Fitting a minibinder to a clostridial tetraphosphatase

How can one small protein complement a surface where basic, acidic and aromatic side chains lie close together? Covering nonpolar groups is generally favorable, but a charge taken out of water needs a partner. That is the problem posed by this site on the symmetrical bis(5'-nucleosyl)-tetraphosphatase from Clostridia.

Target: MLSYEDLKKEMKQRLTPYRYTHTLGVVDTAEQLAKAYGGDIDKARTAALLHDCAKTMGTEELLSKARENDVKIDEVSYHQKELLHGPVGRIIARDKLGIEDSEILDAIEFHTTGRVGMTKLEKIIYIADYIEPSRNYPGVEELRNLAFQDLDKALLQSLNNTIQFVIKKNGFIHLNSIKARNDLLKNTYTNQ

Starting binder, 63 residues: MTEEELEKEFKKAFDDYKNGKISFRDFLKFIRDSDDKDFYPYYFAKNYPDDHEDYFAIIILFR

Predicted complex (target, then binder):
Amino acid sequence: MLSYEDLKKEMKQRLTPYRYTHTLGVVDTAEQLAKAYGGDIDKARTAALLHDCAKTMGTEELLSKARENDVKIDEVSYHQKELLHGPVGRIIARDKLGIEDSEILDAIEFHTTGRVGMTKLEKIIYIADYIEPSRNYPGVEELRNLAFQDLDKALLQSLNNTIQFVIKKNGFIHLNSIKARNDLLKNTYTNQ
Amino acid sequence: MTEEELEKEFKKAFDDYKNGKISFRDFLKFIRDSDDKDFYPYYFAKNYPDDHEDYFAIIILFR
Repeated sequence: MLSYEDLKKEMKQRLTPYRYTHTLGVVDTAEQLAKAYGGDIDKARTAALLHDCAKTMGTEELLSKARENDVKIDEVSYHQKELLHGPVGRIIARDKLGIEDSEILDAIEFHTTGRVGMTKLEKIIYIADYIEPSRNYPGVEELRNLAFQDLDKALLQSLNNTIQFVIKKNGFIHLNSIKARNDLLKNTYTNQ
Repeated sequence: MTEEELEKEFKKAFDDYKNGKISFRDFLKFIRDSDDKDFYPYYFAKNYPDDHEDYFAIIILFR
């Protein structure tokens, strides 16, 4: 298996400079969240480093790779093909980068949509991508603070924000995001 | 394409979107179809930091 430094070199060559800078921000944020929540720091670092490994692939290349590997292209992904970089990124990480750890691969696959039953690692990567230091949308500082206080509430808020925005723009909502949001909402009921 | 050409293409598309000449969906398609997938989100974040609504659409939806 490639070392972390070898993977880092590979990502620097594979990603644009702009995407690589974002990726390093996600790595730093994911490490801090893993420390705060008692997660596996090494898995968080690796999953964050690789989460966008398919991001520079063109739309036709993404579709071809997905079909070759029997990745389901649901109706939402068909209309928003950029979502395919999650599941195709899982394939690239496994087949080209030698990642065998299913927790890391799952965190790559679901980092854009979430899912029901997200692991701690999946939650960390999702929210780190949303709040890393280069992000500059209204309320991001409040969300950063919340993420270090209550990971599930931070995910719930970010999923709500994305769903509300997609509705406002009359776009397609991925069903995994709705299911993830409702799953996290149940957690807040049990904490009341 | 050079960065100058990409910049000119983005400014035209974004102005057309803001003025209603193309839809939000058409503008997102323009970004998705770029030869350099990250240039337009990066350029937007650097040069339009106060356009908070479009920031979310351009940066977060494409994250």

Every structure here, and every gain, loss or tie, is computed rather than measured. Each variant mutates the running best, which is initially the starting binder.

Would R25H/D38E/E53H/I60M leave the binder holding the target any differently?

Prediction: Yes, more weakly. In the starting binder, D38 pairs with target R19, E53 pairs with target K168 and K169, and I60 lies against target Y130, R135 and Y137. Binder R25 has no lasting contact. The variant cannot be placed reliably, so disrupted charge pairing is only a possible cause.

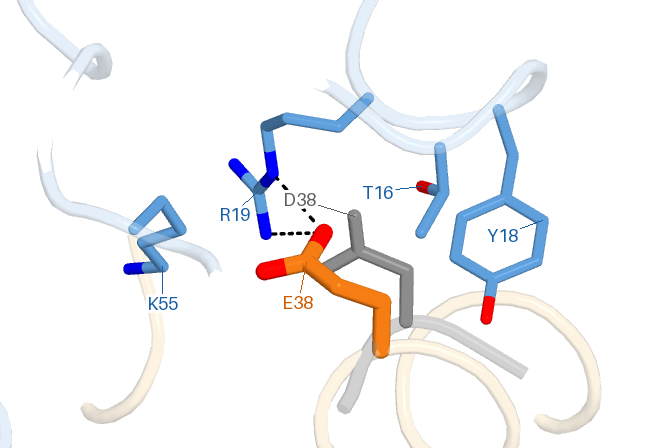
Binder D38E, old side chain gray and new orange, with target T16, Y18 and R19 in blue. These views use one predicted model apiece and draw its polar contacts as dashes; the text counts only contacts that most of the models share.

Before F24L/Y55F/F62Y goes on an order sheet, is it expected to hurt binding?

Prediction: Yes, binding suffers greatly. Binder F24 touches target K169, F62 touches target E82, and Y55 hydrogen-bonds to the target backbone at S134 and N136. Phenylalanine lacks the hydroxyl for those bonds, but with no dependable model of the complex, the cause stays open.

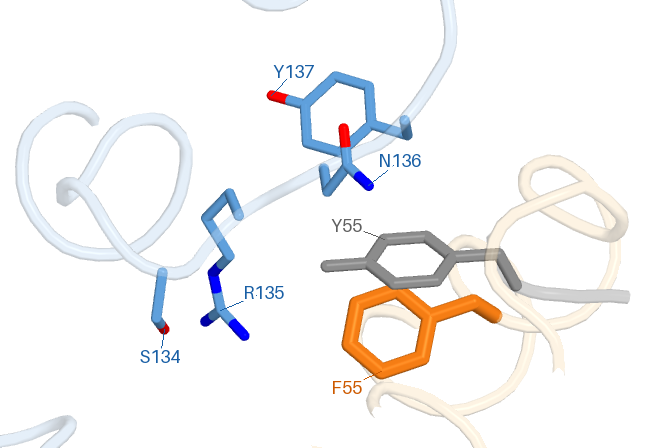
Binder Y55F with target S134, R135, N136 and Y137.

If you tried Y55Q/F56M/I59H/L61F, what would you anticipate for binding?

Prediction: An improvement, and this becomes the running best. All four lie in binder helix 4. Q55 gives up the backbone hydrogen bonds, and M56 keeps a smaller footprint on target Y137 and F165. Meanwhile H59 reaches beyond target R135 to Y130 and Y137, and F61 trades target F165 for Q80, V166 and K169. Binder D54 also gains a salt bridge to target K169. The new rings may outweigh the losses, though no mutation is tested alone.

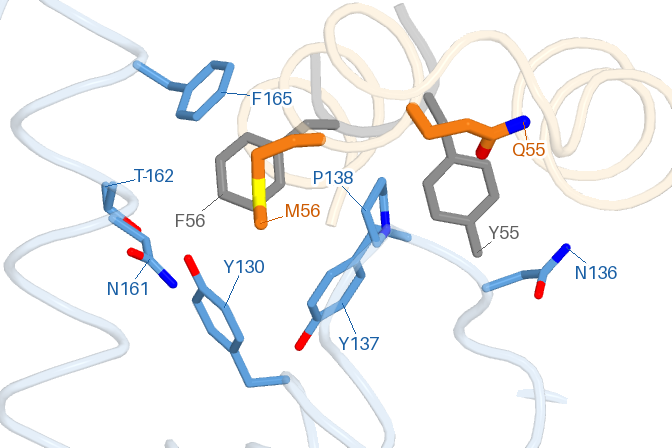
Binder F56M/Y55Q with target Y130, N136, Y137 and F165.

Is E53D/R63E better, worse or the same as the running best?

Prediction: Far worse. The binder's terminal R63 forms a salt bridge with target D129 and hydrogen-bonds to target Y126 and T112. Glutamate instead puts a negative charge beside D129. Since binder D53 still pairs with target lysines, the charge reversal is the likelier cause.

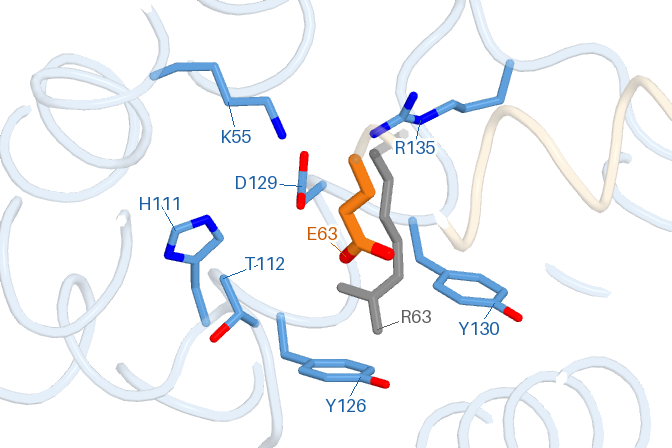
Binder R63E with target T112, Y126, D129 and Y130.

Would H52Q/Q55Y/M56F/H59I bind any differently from the running best?

Prediction: Yes, more weakly. Three starting residues return to helix 4. Binder I59 lacks histidine's contact with target Y130, and Y55 does not recover its hydrogen bonds, while Q52 stays on target P138. Binder F56 touches more of the target than methionine does, so broader contact alone is a poor guide.

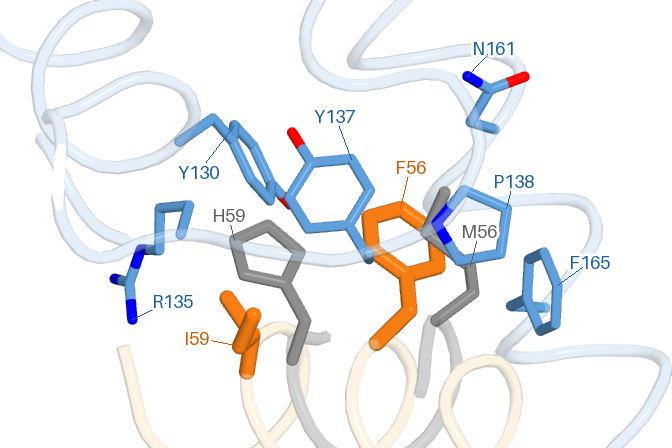
Binder M56F/H59I with target Y130, R135, Y137 and F165.

Before ordering E3Q/K37L/Y42Q, should we expect binding to suffer?

Prediction: No, it is essentially neutral, and the running best stays. Binder positions 3 and 37 lose hydrogen bonds to target Y18 and M57, respectively, while Q42 still rests on Y18. These bonds may add little because water can replace them.

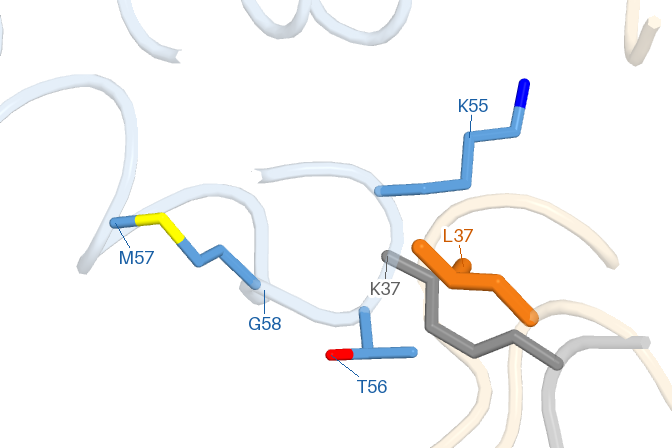
Binder K37L with target K55, T56 and M57.

What outcome would you anticipate from Q55A/M56F?

Prediction: A steep decline. Binder A55 only grazes target Y137, where glutamine packs, and binder D54 loses its salt bridge to target K169. F56 adds contact with target N161, yet both variants restoring this ring fare worse. Flexible methionine may suit the remodelled helix, although position 55 changes both times too.

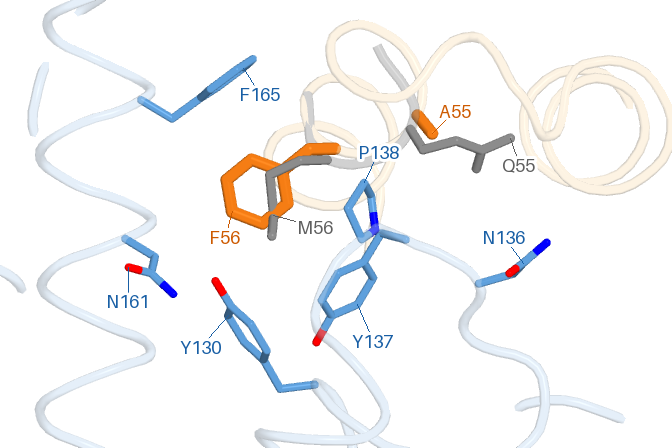
Binder M56F/Q55A with target N136, Y137, N161 and F165.

Is D36G/H52Y/F62M/R63Q better, worse or the same for binding?

Prediction: Much worse. Binder Q63 makes backbone hydrogen bonds but loses arginine's links to target D129, Y126 and Y130. Binder D36 has little contact to lose, Y52 stays on target P138, and M62 switches backbone partners from target R19 to K55. This suggests that merely avoiding repulsion at position 63 is insufficient.

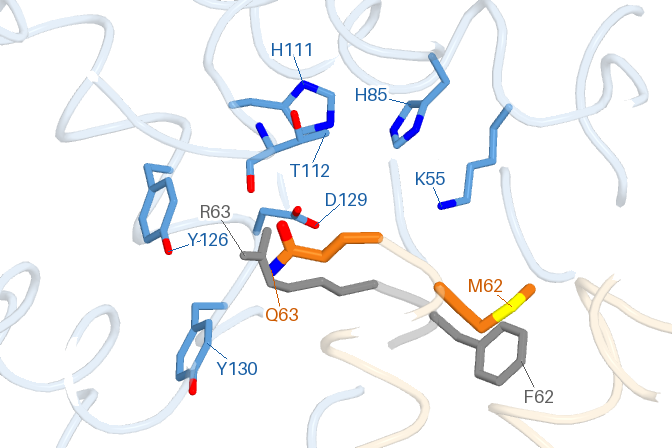
Binder R63Q/F62M with target K55, H85, Y126 and D129.

Would F39T/M56Q/I60N change how tightly the binder holds on?

Prediction: Yes, it binds far more weakly. In the running best, F39 covers target Y18, while M56 and I60 share target F165. Polar replacements plausibly undermine this hydrophobic packing, but the variant's placement is too uncertain to tell.

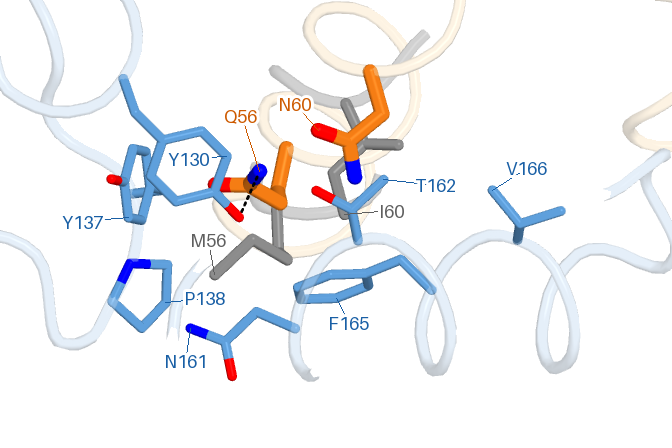
Binder M56Q/I60N with target Y137, T162 and F165.

Before D38W/Q55N is ordered, is it expected to harm binding?

Prediction: Yes, severely. D38, in binder helix 3, hydrogen-bonds to target T16 and pairs with target R19. Bulky, uncharged tryptophan loses both and leans on target Y18. The shorter N55 also draws back from target Y137, so either mutation could contribute.

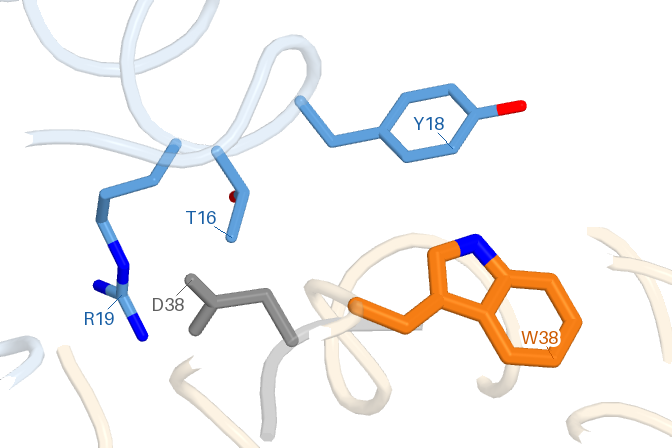
Binder D38W with target T16, Y18 and R19.

If you tried A45R/I60V, what would you expect?

Prediction: An improvement, and both mutations carry forward. R45, in binder helix 3, packs against target N136, where alanine offers a backbone hydrogen bond, but it also approaches the like charge of target R135. The smaller V60 keeps target T162 and loses F165. These contacts do not readily explain the gain.

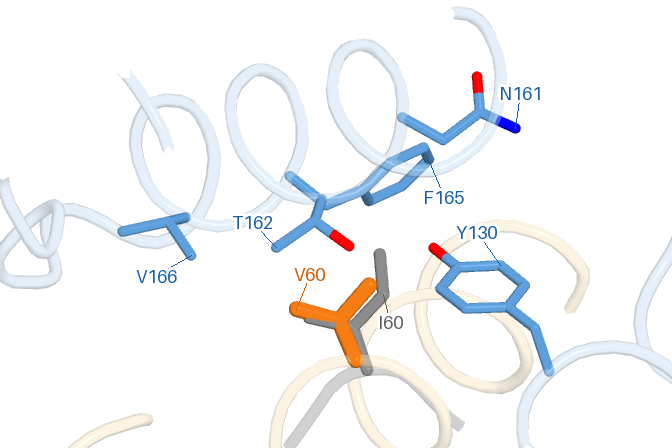
Binder I60V with target T162, F165 and V166.

How does P41I/H52K/F62L compare with the running best: better, worse or the same?

Prediction: Better, making it the running best. Binder I41 brushes target R19, K52 stays on target P138, and L62 makes only glancing contact where phenylalanine engages target K55 and E82. The benefit may be indirect, as binder R45 gains a hydrogen bond to target S134 and V60 now reaches target F165.

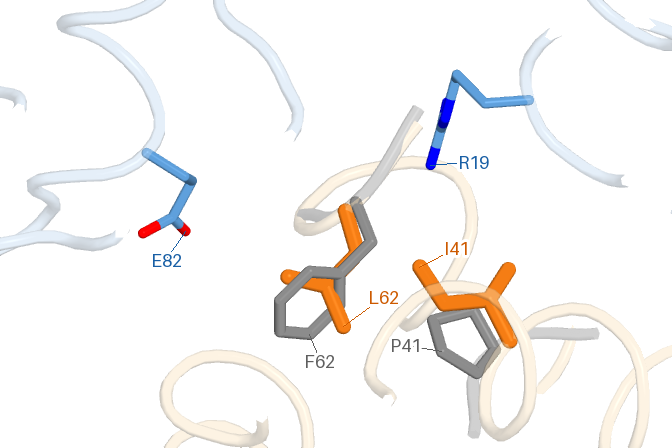
Binder F62L/P41I with target R19 and E82.

Would Y17R/R32Q/F61Y/R63T bind any differently?

Prediction: Yes, much more weakly. Binder R17 replaces a hydrogen bond to target K169 with a like charge, and Q32 and T63 lose salt bridges to target E82 and D129. Y61 shifts from target Q80, V166 and K169 to F165. Poorer charge matching is a plausible shared cause.

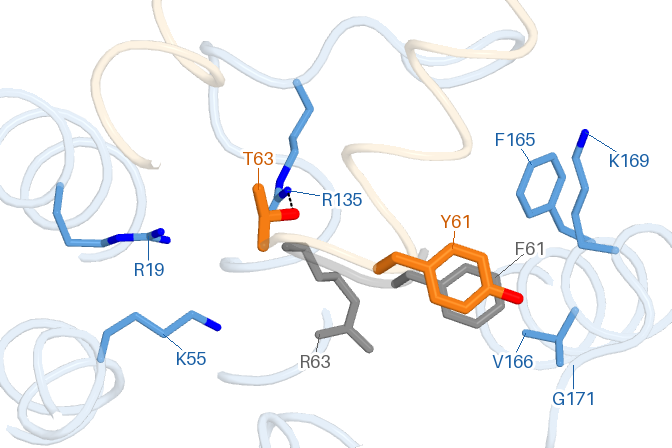
Binder R63T/F61Y with target R135, F165, V166 and K169.

Before K8E/D50G/D54V joins an order, should we expect it to hurt?

Prediction: Yes, binding suffers. Binder positions 8 and 50 have no persistent target contact before or after. Valine cannot keep D54's salt bridge to target K169, and binder Y17 loses its hydrogen bond to that lysine too, which may explain the decline.

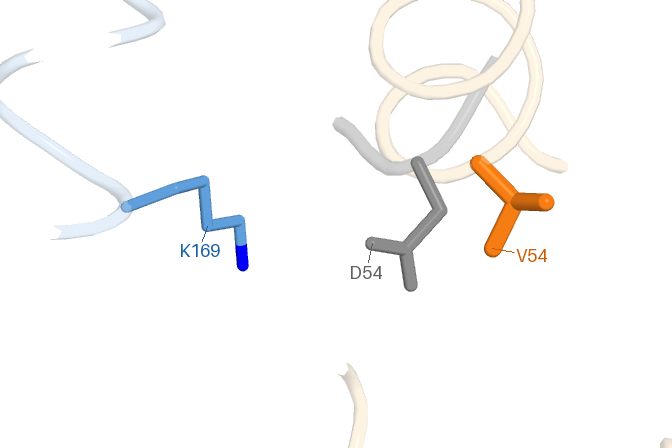
Binder D54V with target K169.

What would you anticipate on trying Y17W/R32Y/L62K?

Prediction: A large decline. The binder loses the tyrosine that bonds to target K169 and the arginine that pairs with target E82. Lysine also adds positive charge where L62 skims target R19, K55 and E82. Any of these might matter, but no reliable bound arrangement emerges.

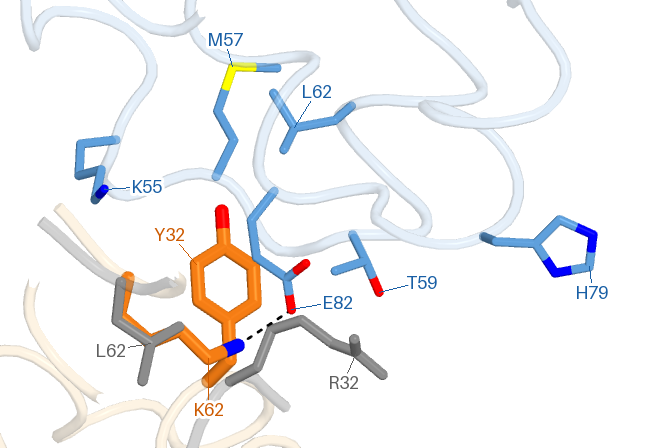
Binder L62K/R32Y with target K55, H79 and E82.

Is D15S/K37Q better, worse or the same as the running best?

Prediction: About the same, so it is not kept. Binder position 15 stays clear of the target, and Q37 loses a hydrogen bond to the backbone of target K55. As with K37L, the lysine seems dispensable.

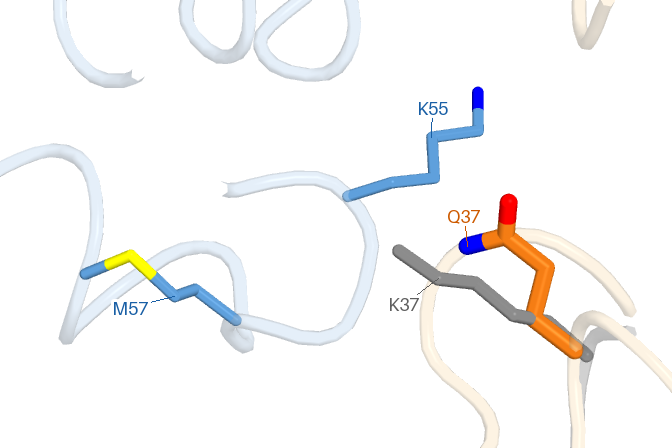
Binder K37Q with target K55 and M57.

The overall best carries P41I/A45R/H52K/Y55Q/F56M/I59H/I60V/L61F/F62L. It is predicted to bind far better than the starting binder, with a confidently modelled interface.

Final binder: MTEEELEKEFKKAFDDYKNGKISFRDFLKFIRDSDDKDFYIYYFRKNYPDDKEDQMAIHVFLR

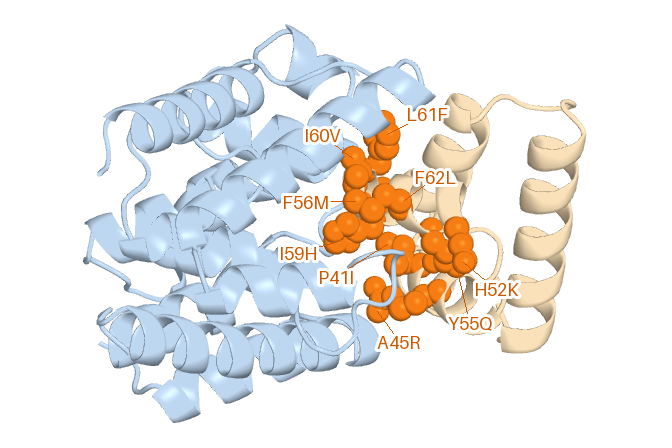
The final complex, target pale blue and binder pale orange, with side chains changed from the start as orange spheres.

The predictions favor a binder whose helix 4 covers the target's aromatic patch, with M56, H59 and V60 collectively meeting target Y130, Y137 and F165, and F61 reaching target V166. Glutamine is favored over shorter side chains at binder position 55. These preferences are inferred from combined mutations.

Around that patch, the predictions favor matched charges: binder R63 with target D129, D38 with target R19, R32 with target E82, and E53 and D54 with the target's K168 and K169 region. Binder position 37 appears tolerant. What they argue against is making positions 39, 56 and 60 polar together, stripping the acids that face basic target residues and, most consistently, replacing the terminal arginine.